# Reading a Nanobody Interface, Change by Change

The target is a YhcH/YjgK/YiaL family protein from Eubacteriales.

Target sequence: MIFGNLMNLESYDYLPKLVKEALLHAKNNKVIEFELGTHEIKGEELFFNRVDYTTKNKEERFWEGHKKYIDVHVVFSGKERIDLNFKENLKFKEFIEKDDFLSFDGNENSTVILEAGDFLICYPEDIHMTCLKADNESSDIKKAIYKVIL

Starting nanobody, numbered sequentially along the chain: QVQLQESGGGLVQAGGSLKLSCTASGLTIKGLNMGWFRQIARKKREFVASIRRRDGSTNYLDSVKGRFIISRDDAKNTLYLQMNSLKPEDTAVYYCAAGVYGGPESSELRYEYWGQGTQVTVSS

Predicted structure:
Amino acid sequence: MIFGNLMNLESYDYLPKLVKEALLHAKNNKVIEFELGTHEIKGEELFFNRVDYTTKNKEERFWEGHKKYIDVHVVFSGKERIDLNFKENLKFKEFIEKDDFLSFDGNENSTVILEAGDFLICYPEDIHMTCLKADNESSDIKKAIYKVIL
Amino acid sequence: QVQLQESGGGLVQAGGSLKLSCTASGLTIKGLNMGWFRQIARKKREFVASIRRRDGSTNYLDSVKGRFIISRDDAKNTLYLQMNSLKPEDTAVYYCAAGVYGGPESSELRYEYWGQGTQVTVSS
């Protein structure tokens, strides 16, 4: 997992080509203004979901992981907490292949808070719980979730 | 700004049919997982049907399987639920839902966007 900011992309030249393309797309386009839903950049190899949501309590959220895609979460507005752990530290529940979705039970071992211009990269072993309140108040989030094929 | 608007509900006799529609605005449904849920009076909201974003595969609550057909028209930005052979126990408020996450299709947590619901009443 890699937590960073779009203003410092030169520090991330070592990343896979399509991951760098996702970050550059987020930096160089007004993605916050894109219509909600799925937008293809390179067919199924690189696309993103433009989403708006309101942060929730942990009890209302779920752990997720993926096998086919790297997740690149980019926040454009609001404050989002994302809880993290490694796949080996969580109890595996099921794999839903059609959705590239793995579910887990357990507790976080780390947490990041994303604000405007921040990103989080989750590889297949980086299990994450998104859309969490960063404090006692909910936040309205405007974000993109890029999917980069492995 | 996002709105999912259900229509096509109403009163119908047992054995009859209804077709529900859900039209999205502020949201393009192409590439989203879509679903129908219902709330029977004094009960928790339950899963009815879903259609996956990628391959269009469908899933149904066992008690409606074979009677209900979920479909989508991405060009019209509209989700449908064809309800056939309706029974009094199908009486409920039906909700349209949309989301981007994977997960169990029956989980409400999979869906970020919800309609306000449309009433379906099946008389005996």

Every structure and every ranking below is computed; none of it has been measured in a laboratory.

## CDR3 and its neighbor in CDR2

The starting design is the current lead. Two changes are made together: D55S in CDR2 and G103A in CDR3. How does the variant compare?

Result: It ranks lower, and the starting design stays the lead. Asp55 sits at the margin, only just reaching the target's Lys98, while the backbone of Gly103 hydrogen-bonds to the target's Asp99. The model finds no dependable placement for the variant, so its new contacts cannot be read. Serine gives up a negative charge near a lysine, which may cost something, but the pair does not show which change matters.

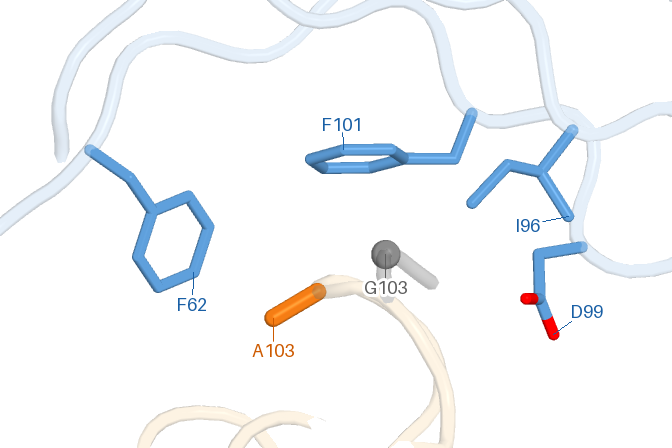
Close-up of G103A, with the old side chain in gray, the new one in orange and the target's Phe62, Ile96, Asp99 and Phe101 in blue. These views use one predicted model apiece and draw its polar contacts as dashes; the discussion ignores those that don't recur across predictions.

Next, the current lead takes a single change in CDR3, P104N. What does asparagine do here?

Result: The variant is predicted to bind more weakly, and the lead is unchanged. Pro104 rests against the target's Ile96. With asparagine, no trustworthy pose emerges. A likely reason is polarity: asparagine's amide is a poorer partner than proline for a greasy isoleucine.

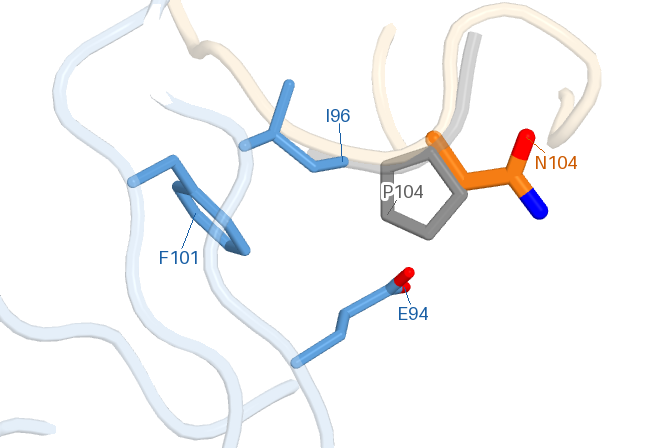
Close-up of P104N, with the target's Glu94, Ile96 and Phe101.

Near the end of CDR3, Y113D replaces an aromatic residue with an acid. Does the current lead gain or lose?

Result: It loses; the variant is inferior by the score and is set aside. Tyr113 does two jobs, covering the target's Leu36 and hydrogen-bonding through its side chain to the backbone of the target's Asp52. The aspartate version yields no pose firm enough to interpret. Aspartate is smaller, charged and has no ring, so it probably cannot cover Leu36 in the same way.

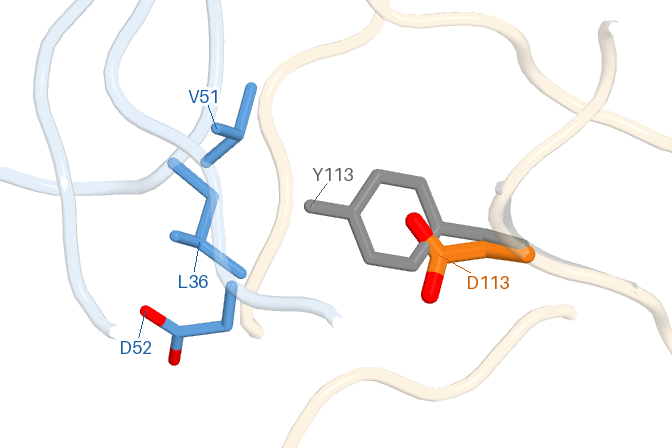
Close-up of Y113D, the variant laid onto the earlier design's pose, with the target's Leu36, Val51 and Asp52.

Position 103 is now changed alone in the current lead, by G103S. What does a small polar side chain do?

Result: Predicted binding is weaker, and glycine stays. Gly103 offers its backbone to the target's Asp99, and the model cannot place the serine variant with confidence. Serine has a backbone that could make the same kind of bond, so the contacts do not explain the drop.

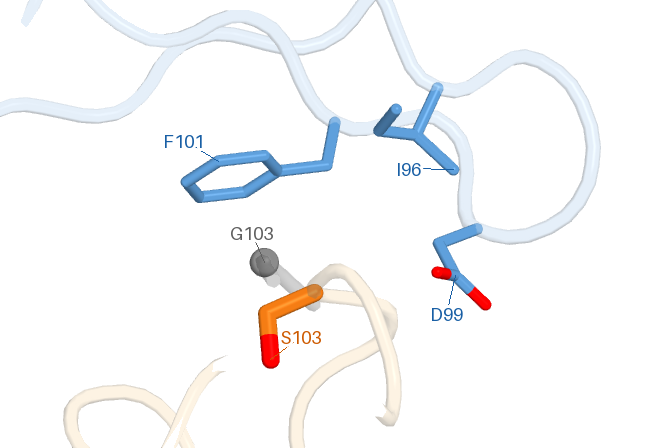
Close-up of G103S, with the target's Ile96, Asp99 and Phe101.

Two changes now enter the current lead together: D55L in CDR2 and G102Q in CDR3. Where does this variant land?

Result: It ranks lower and is not carried forward. Both original residues are peripheral: Asp55 grazes the target's Lys98, and Gly102 comes just within reach of Asp99 and Phe101. No reliable pose shows what replaces them. Leucine, like serine before it, removes the negative charge near Lys98, a possible cost, though the glutamine could equally be at fault.

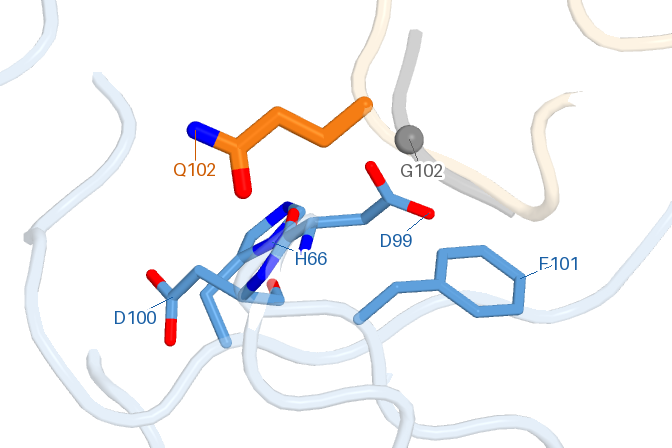
Close-up of G102Q, with the target's His66, Asp99, Asp100 and Phe101.

## CDR1 and CDR3 around Leu36 and Asp99

L32F in CDR1 and V100I in CDR3 are made together in the current lead. What do two larger nonpolar side chains bring?

Result: The variant is superior by the score and becomes the current lead, with both changes kept. Leu32 had only a marginal contact with the target's Gly37; Phe32 lies against both Leu36 and Gly37. Val100 had touched Asn49 and Val51, whereas Ile100 keeps only Asn49. The broader aromatic surface over Leu36 is a plausible source of the gain, but the two changes were not separated.

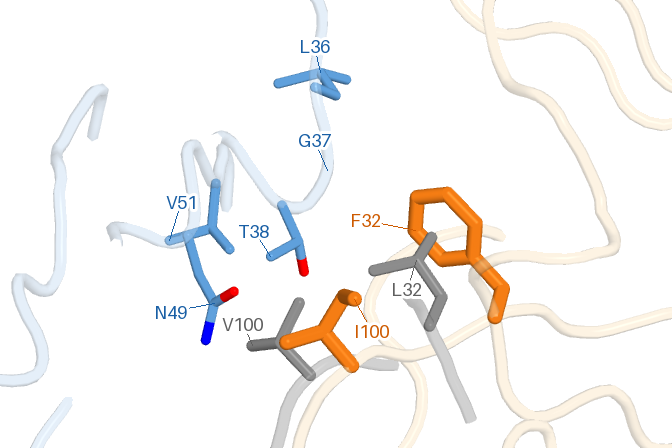
Close-up of V100I and L32F, with the target's Leu36, Gly37, Thr38, Asn49 and Val51.

From this new lead, G103E puts an acid in CDR3. How does the target's surface receive it?

Result: The variant is predicted to bind more weakly, so Gly103 remains. The glycine's backbone bonds to the target's Asp99, and no convincing pose is found once glutamate takes its place. Placing a second negative charge near Asp99 is probably unfavorable.

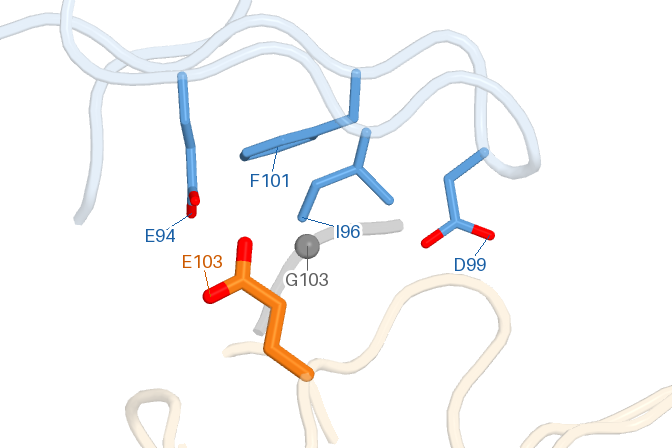
Close-up of G103E, the variant laid onto the earlier design's pose, with the target's Glu94, Ile96, Asp99 and Phe101.

The residues on either side of Gly103 are changed together in the current lead: G102D and P104D. What follows from two acids?

Result: Predicted binding is weaker, and neither change is kept. Gly102 lies at the edge of the target's Asp99 and Phe101, and Pro104 covers Ile96. The variant's pose is too uncertain to read. Added negative charge near Asp99 may again be the trouble, though the shares of the two changes are unknown.

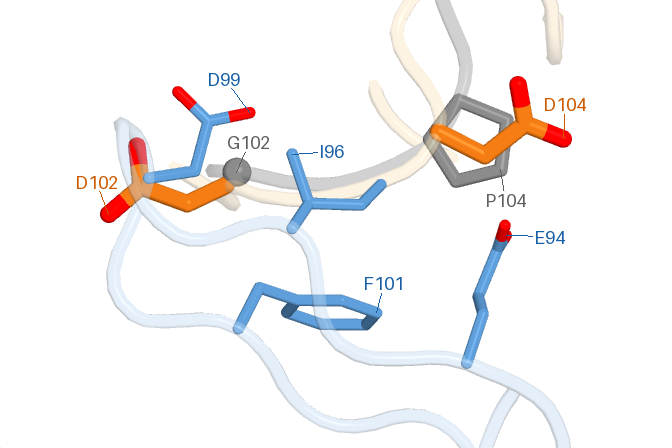
Close-up of G102D and P104D, with the target's Glu94, Ile96, Asp99 and Phe101.

## CDR2 at Lys98 and Asp99

In CDR2 of the current lead, R52N trades a long charged side chain for a short polar one. Which does the model prefer?

Result: The asparagine variant ranks higher and becomes the current lead. Arg52 forms a salt bridge with the target's Asp99 and lies along Lys98, whose positive charge matches its own. Asn52 still touches Lys98 and hydrogen-bonds to Asp99, and the binder's Ser57 gains a hydrogen bond to Lys98. In this pose, relief from the like charges may outweigh the lost salt bridge.

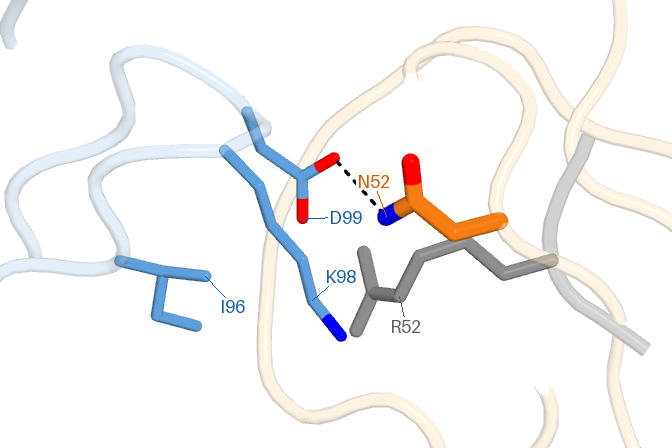
Close-up of R52N, with the target's Ile96, Lys98 and Asp99.

## CDR1 and CDR3 from Glu35 to Phe62

T28E in CDR1 and G103L in CDR3 enter the current lead as a pair. Does the combination help?

Result: No; it is inferior by the score, and both are dropped. Thr28 had a hydrogen bond to the target's Glu35, while Glu28 has only a backbone-to-backbone bond with Leu36. Leu103 gains contact with Phe62 and Phe101, where glycine had little, but Asn52 comes away from Lys98. Glutamate near Glu35 brings like charges together, a possible cost that this pairing cannot isolate.

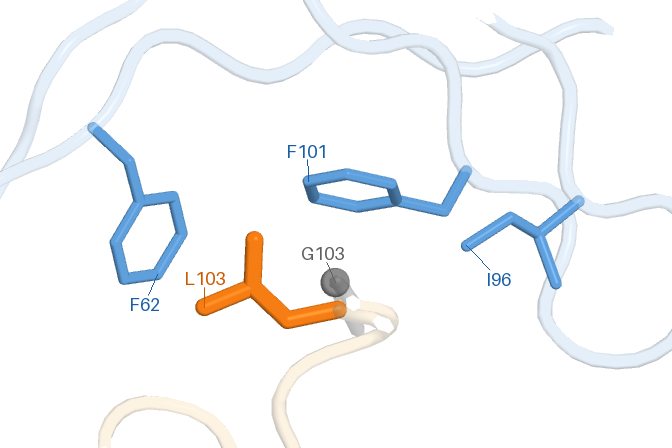
Close-up of G103L, with the target's Phe62, Ile96 and Phe101.

E112L, late in CDR3, is made alone in the current lead. What happens when an acid becomes a nonpolar residue?

Result: Predicted binding is stronger, and Leu112 joins the current lead. Glu112 had touched the target's Tyr53 and formed a salt bridge with Arg61. Leu112 gives up that bridge but covers Val51 as well as Tyr53. Elsewhere, Tyr101 gains a hydrogen bond to Glu64, and the backbone of Gly102 gains one to Asp99. Leucine's nonpolar side chain probably suits Val51 better than a charged one.

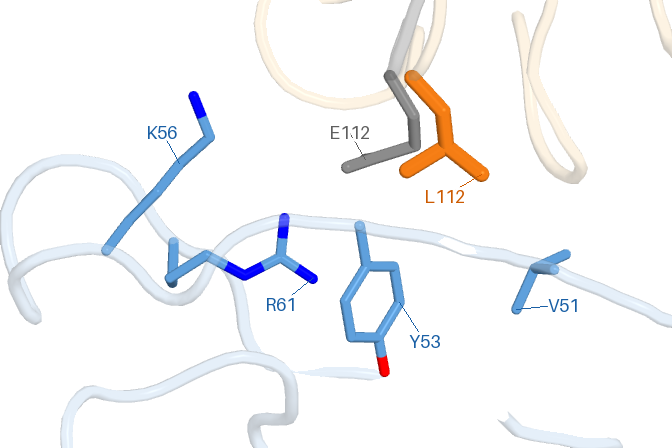
Close-up of E112L, with the target's Val51, Tyr53, Lys56 and Arg61.

The current lead now takes L27S in CDR1 together with G103L in CDR3. Where does this pair lead?

Result: The variant is predicted to bind more tightly and becomes the current lead. Leu27 had covered the target's Leu36; Ser27 hydrogen-bonds to Glu35 instead. Gly103 had no lasting contact, whereas Leu103 lies against Phe62. The whole pose shifts: Thr28 and Gly31 gain contacts with Glu35 and Thr38, while Asn33 and Asn52 lose theirs with Asp99, and Asn52 also leaves Lys98. Nonpolar Leu103 meeting Phe62 may help, but neither change is tested alone.

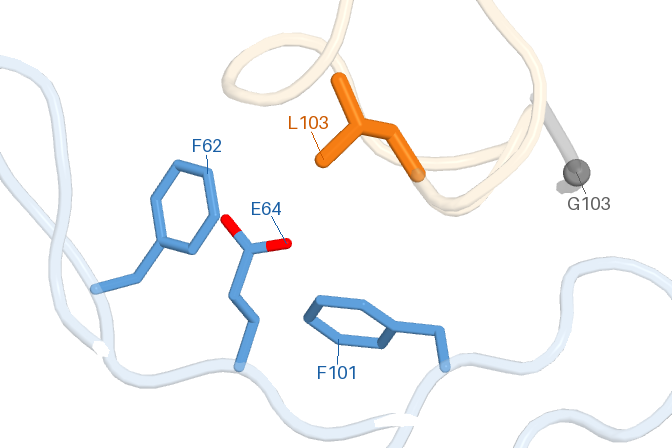
Close-up of G103L, the old binder laid onto the new pose, with the target's Phe62, Glu64 and Phe101.

## CDR2 at Lys98 and Asp99, in the shifted pose

N52R returns position 52 of the current lead to its original arginine. Does the earlier preference hold?

Result: It reverses; the arginine variant ranks higher and becomes the current lead. Asn52 has no steady partner in the shifted pose. Arg52 reaches the target's Asp99 for a salt bridge and lies along Lys98, despite the like charge there. Its greater length is the likely advantage now that asparagine falls short.

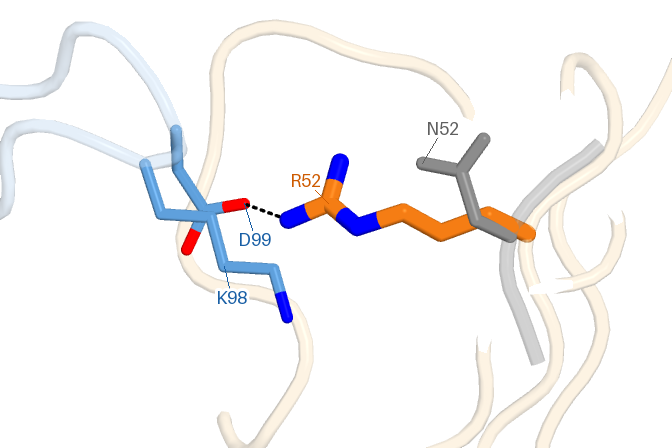
Close-up of N52R, with the target's Lys98 and Asp99.

## CDR1 at Leu36, and CDR3 at Asp99

F32Y adds one hydroxyl to the CDR1 aromatic in the current lead. How much can that matter?

Result: A great deal; the variant is predicted to bind far more weakly, and Phe32 stays. Phe32 lies against the target's Leu36 and Gly37. Tyr32 instead hydrogen-bonds to Glu35 and to the backbone of Leu36. Val2 loses Leu36 and Thr28 loses Glu35, although Ile100, Leu112 and Tyr113 gain contacts. The polar hydroxyl may suit this greasy spot poorly, but the contacts do not account for so large a drop.

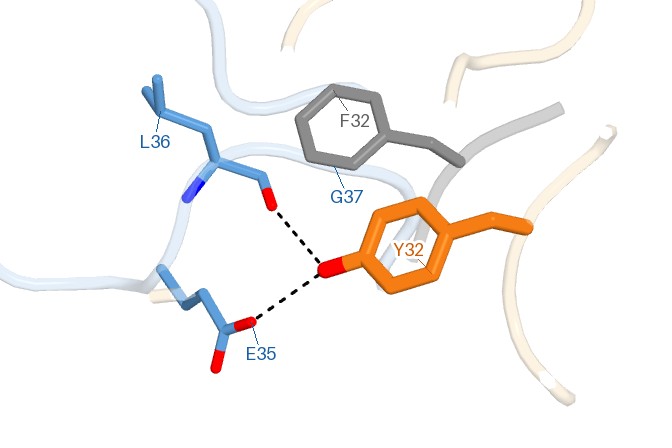
Close-up of F32Y, with the target's Glu35, Leu36 and Gly37.

G102D and L109P, both in CDR3, are made together in the current lead. What becomes of the pose?

Result: It shifts, and the variant ranks far lower, so neither change is kept. Gly102 had only fringe contacts; Asp102 sits against the target's Asp99 and bonds to it through its backbone. Pro109 still touches Phe62, as Leu109 did. Arg53 and Arg54 lose their salt bridges with Glu40. Setting one aspartate against another is a likely penalty, but the proline's share is unknown.

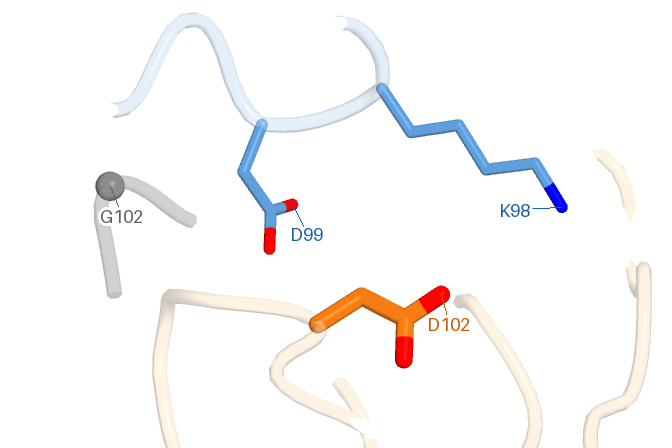
Close-up of G102D, the old binder laid onto the new pose, with the target's Lys98 and Asp99.

## CDR2 at Glu40 and Glu44

R54H is made alone in the current lead. Can histidine stand in for arginine?

Result: Not by this prediction; the variant is far inferior by the score and is rejected. Arg54 forms salt bridges with the target's Glu40 and Glu44, and His54 has no steady contact at all. The pose shifts, gaining contacts to Lys98 but losing those of Val2 and Thr28. Histidine is shorter and usually mostly uncharged near neutral pH, so it is probably a weak match for two glutamates.

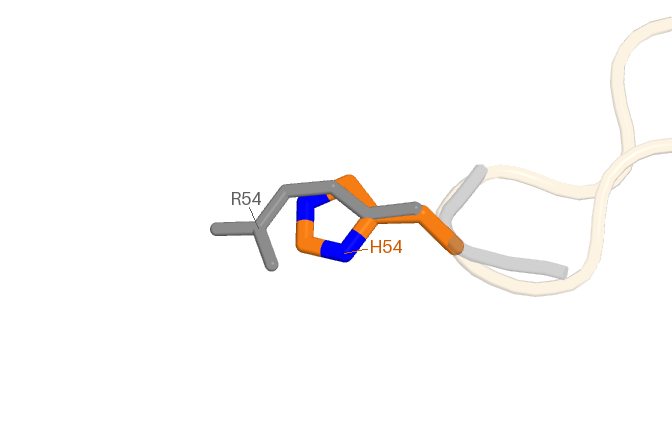
Close-up of R54H, the old binder laid onto the new pose, with no target residue close enough to be drawn.

## What this target wants from a binder

The overall best is the lead established by N52R. It differs from the starting design by L27S, L32F, V100I, G103L and E112L, and is predicted to bind far more tightly.

Final nanobody: QVQLQESGGGLVQAGGSLKLSCTASGSTIKGFNMGWFRQIARKKREFVASIRRRDGSTNYLDSVKGRFIISRDDAKNTLYLQMNSLKPEDTAVYYCAAGIYGLPESSELRYLYWGQGTQVTVSS

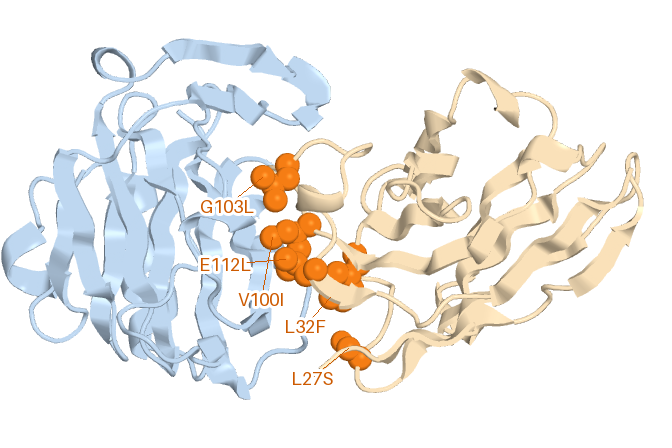
The whole final complex, with the target in pale blue, the binder in pale orange and the side chains that differ from the start shown as orange spheres.

The predictions favor nonpolar side chains over the target's greasy patches. Position 32 wants phenylalanine against Leu36 and Gly37, not tyrosine. Position 112 wants leucine near Val51, and position 104 does best with proline against Ile96. Tyr113 should keep both its ring and its side-chain hydrogen bond.

The predictions also favor positive charge in CDR2. Arg54 answers Glu40 and Glu44, and histidine does not replace it. Position 52 depends on the pose: asparagine won in one, arginine in a later one.

Position 103 depends on its context too. Serine and glutamate each failed alone, and alanine failed in a pair; leucine lost beside T28E but won beside L27S. Acids near Asp99 are best avoided, as G103E suggests alone and G102D only in pairs. Glu105 is an untested exception, sitting near Asp99 but also bridging to Lys98. The evidence on Asp55 is likewise only from pairs, so keeping it is a cautious choice, not a demonstrated need.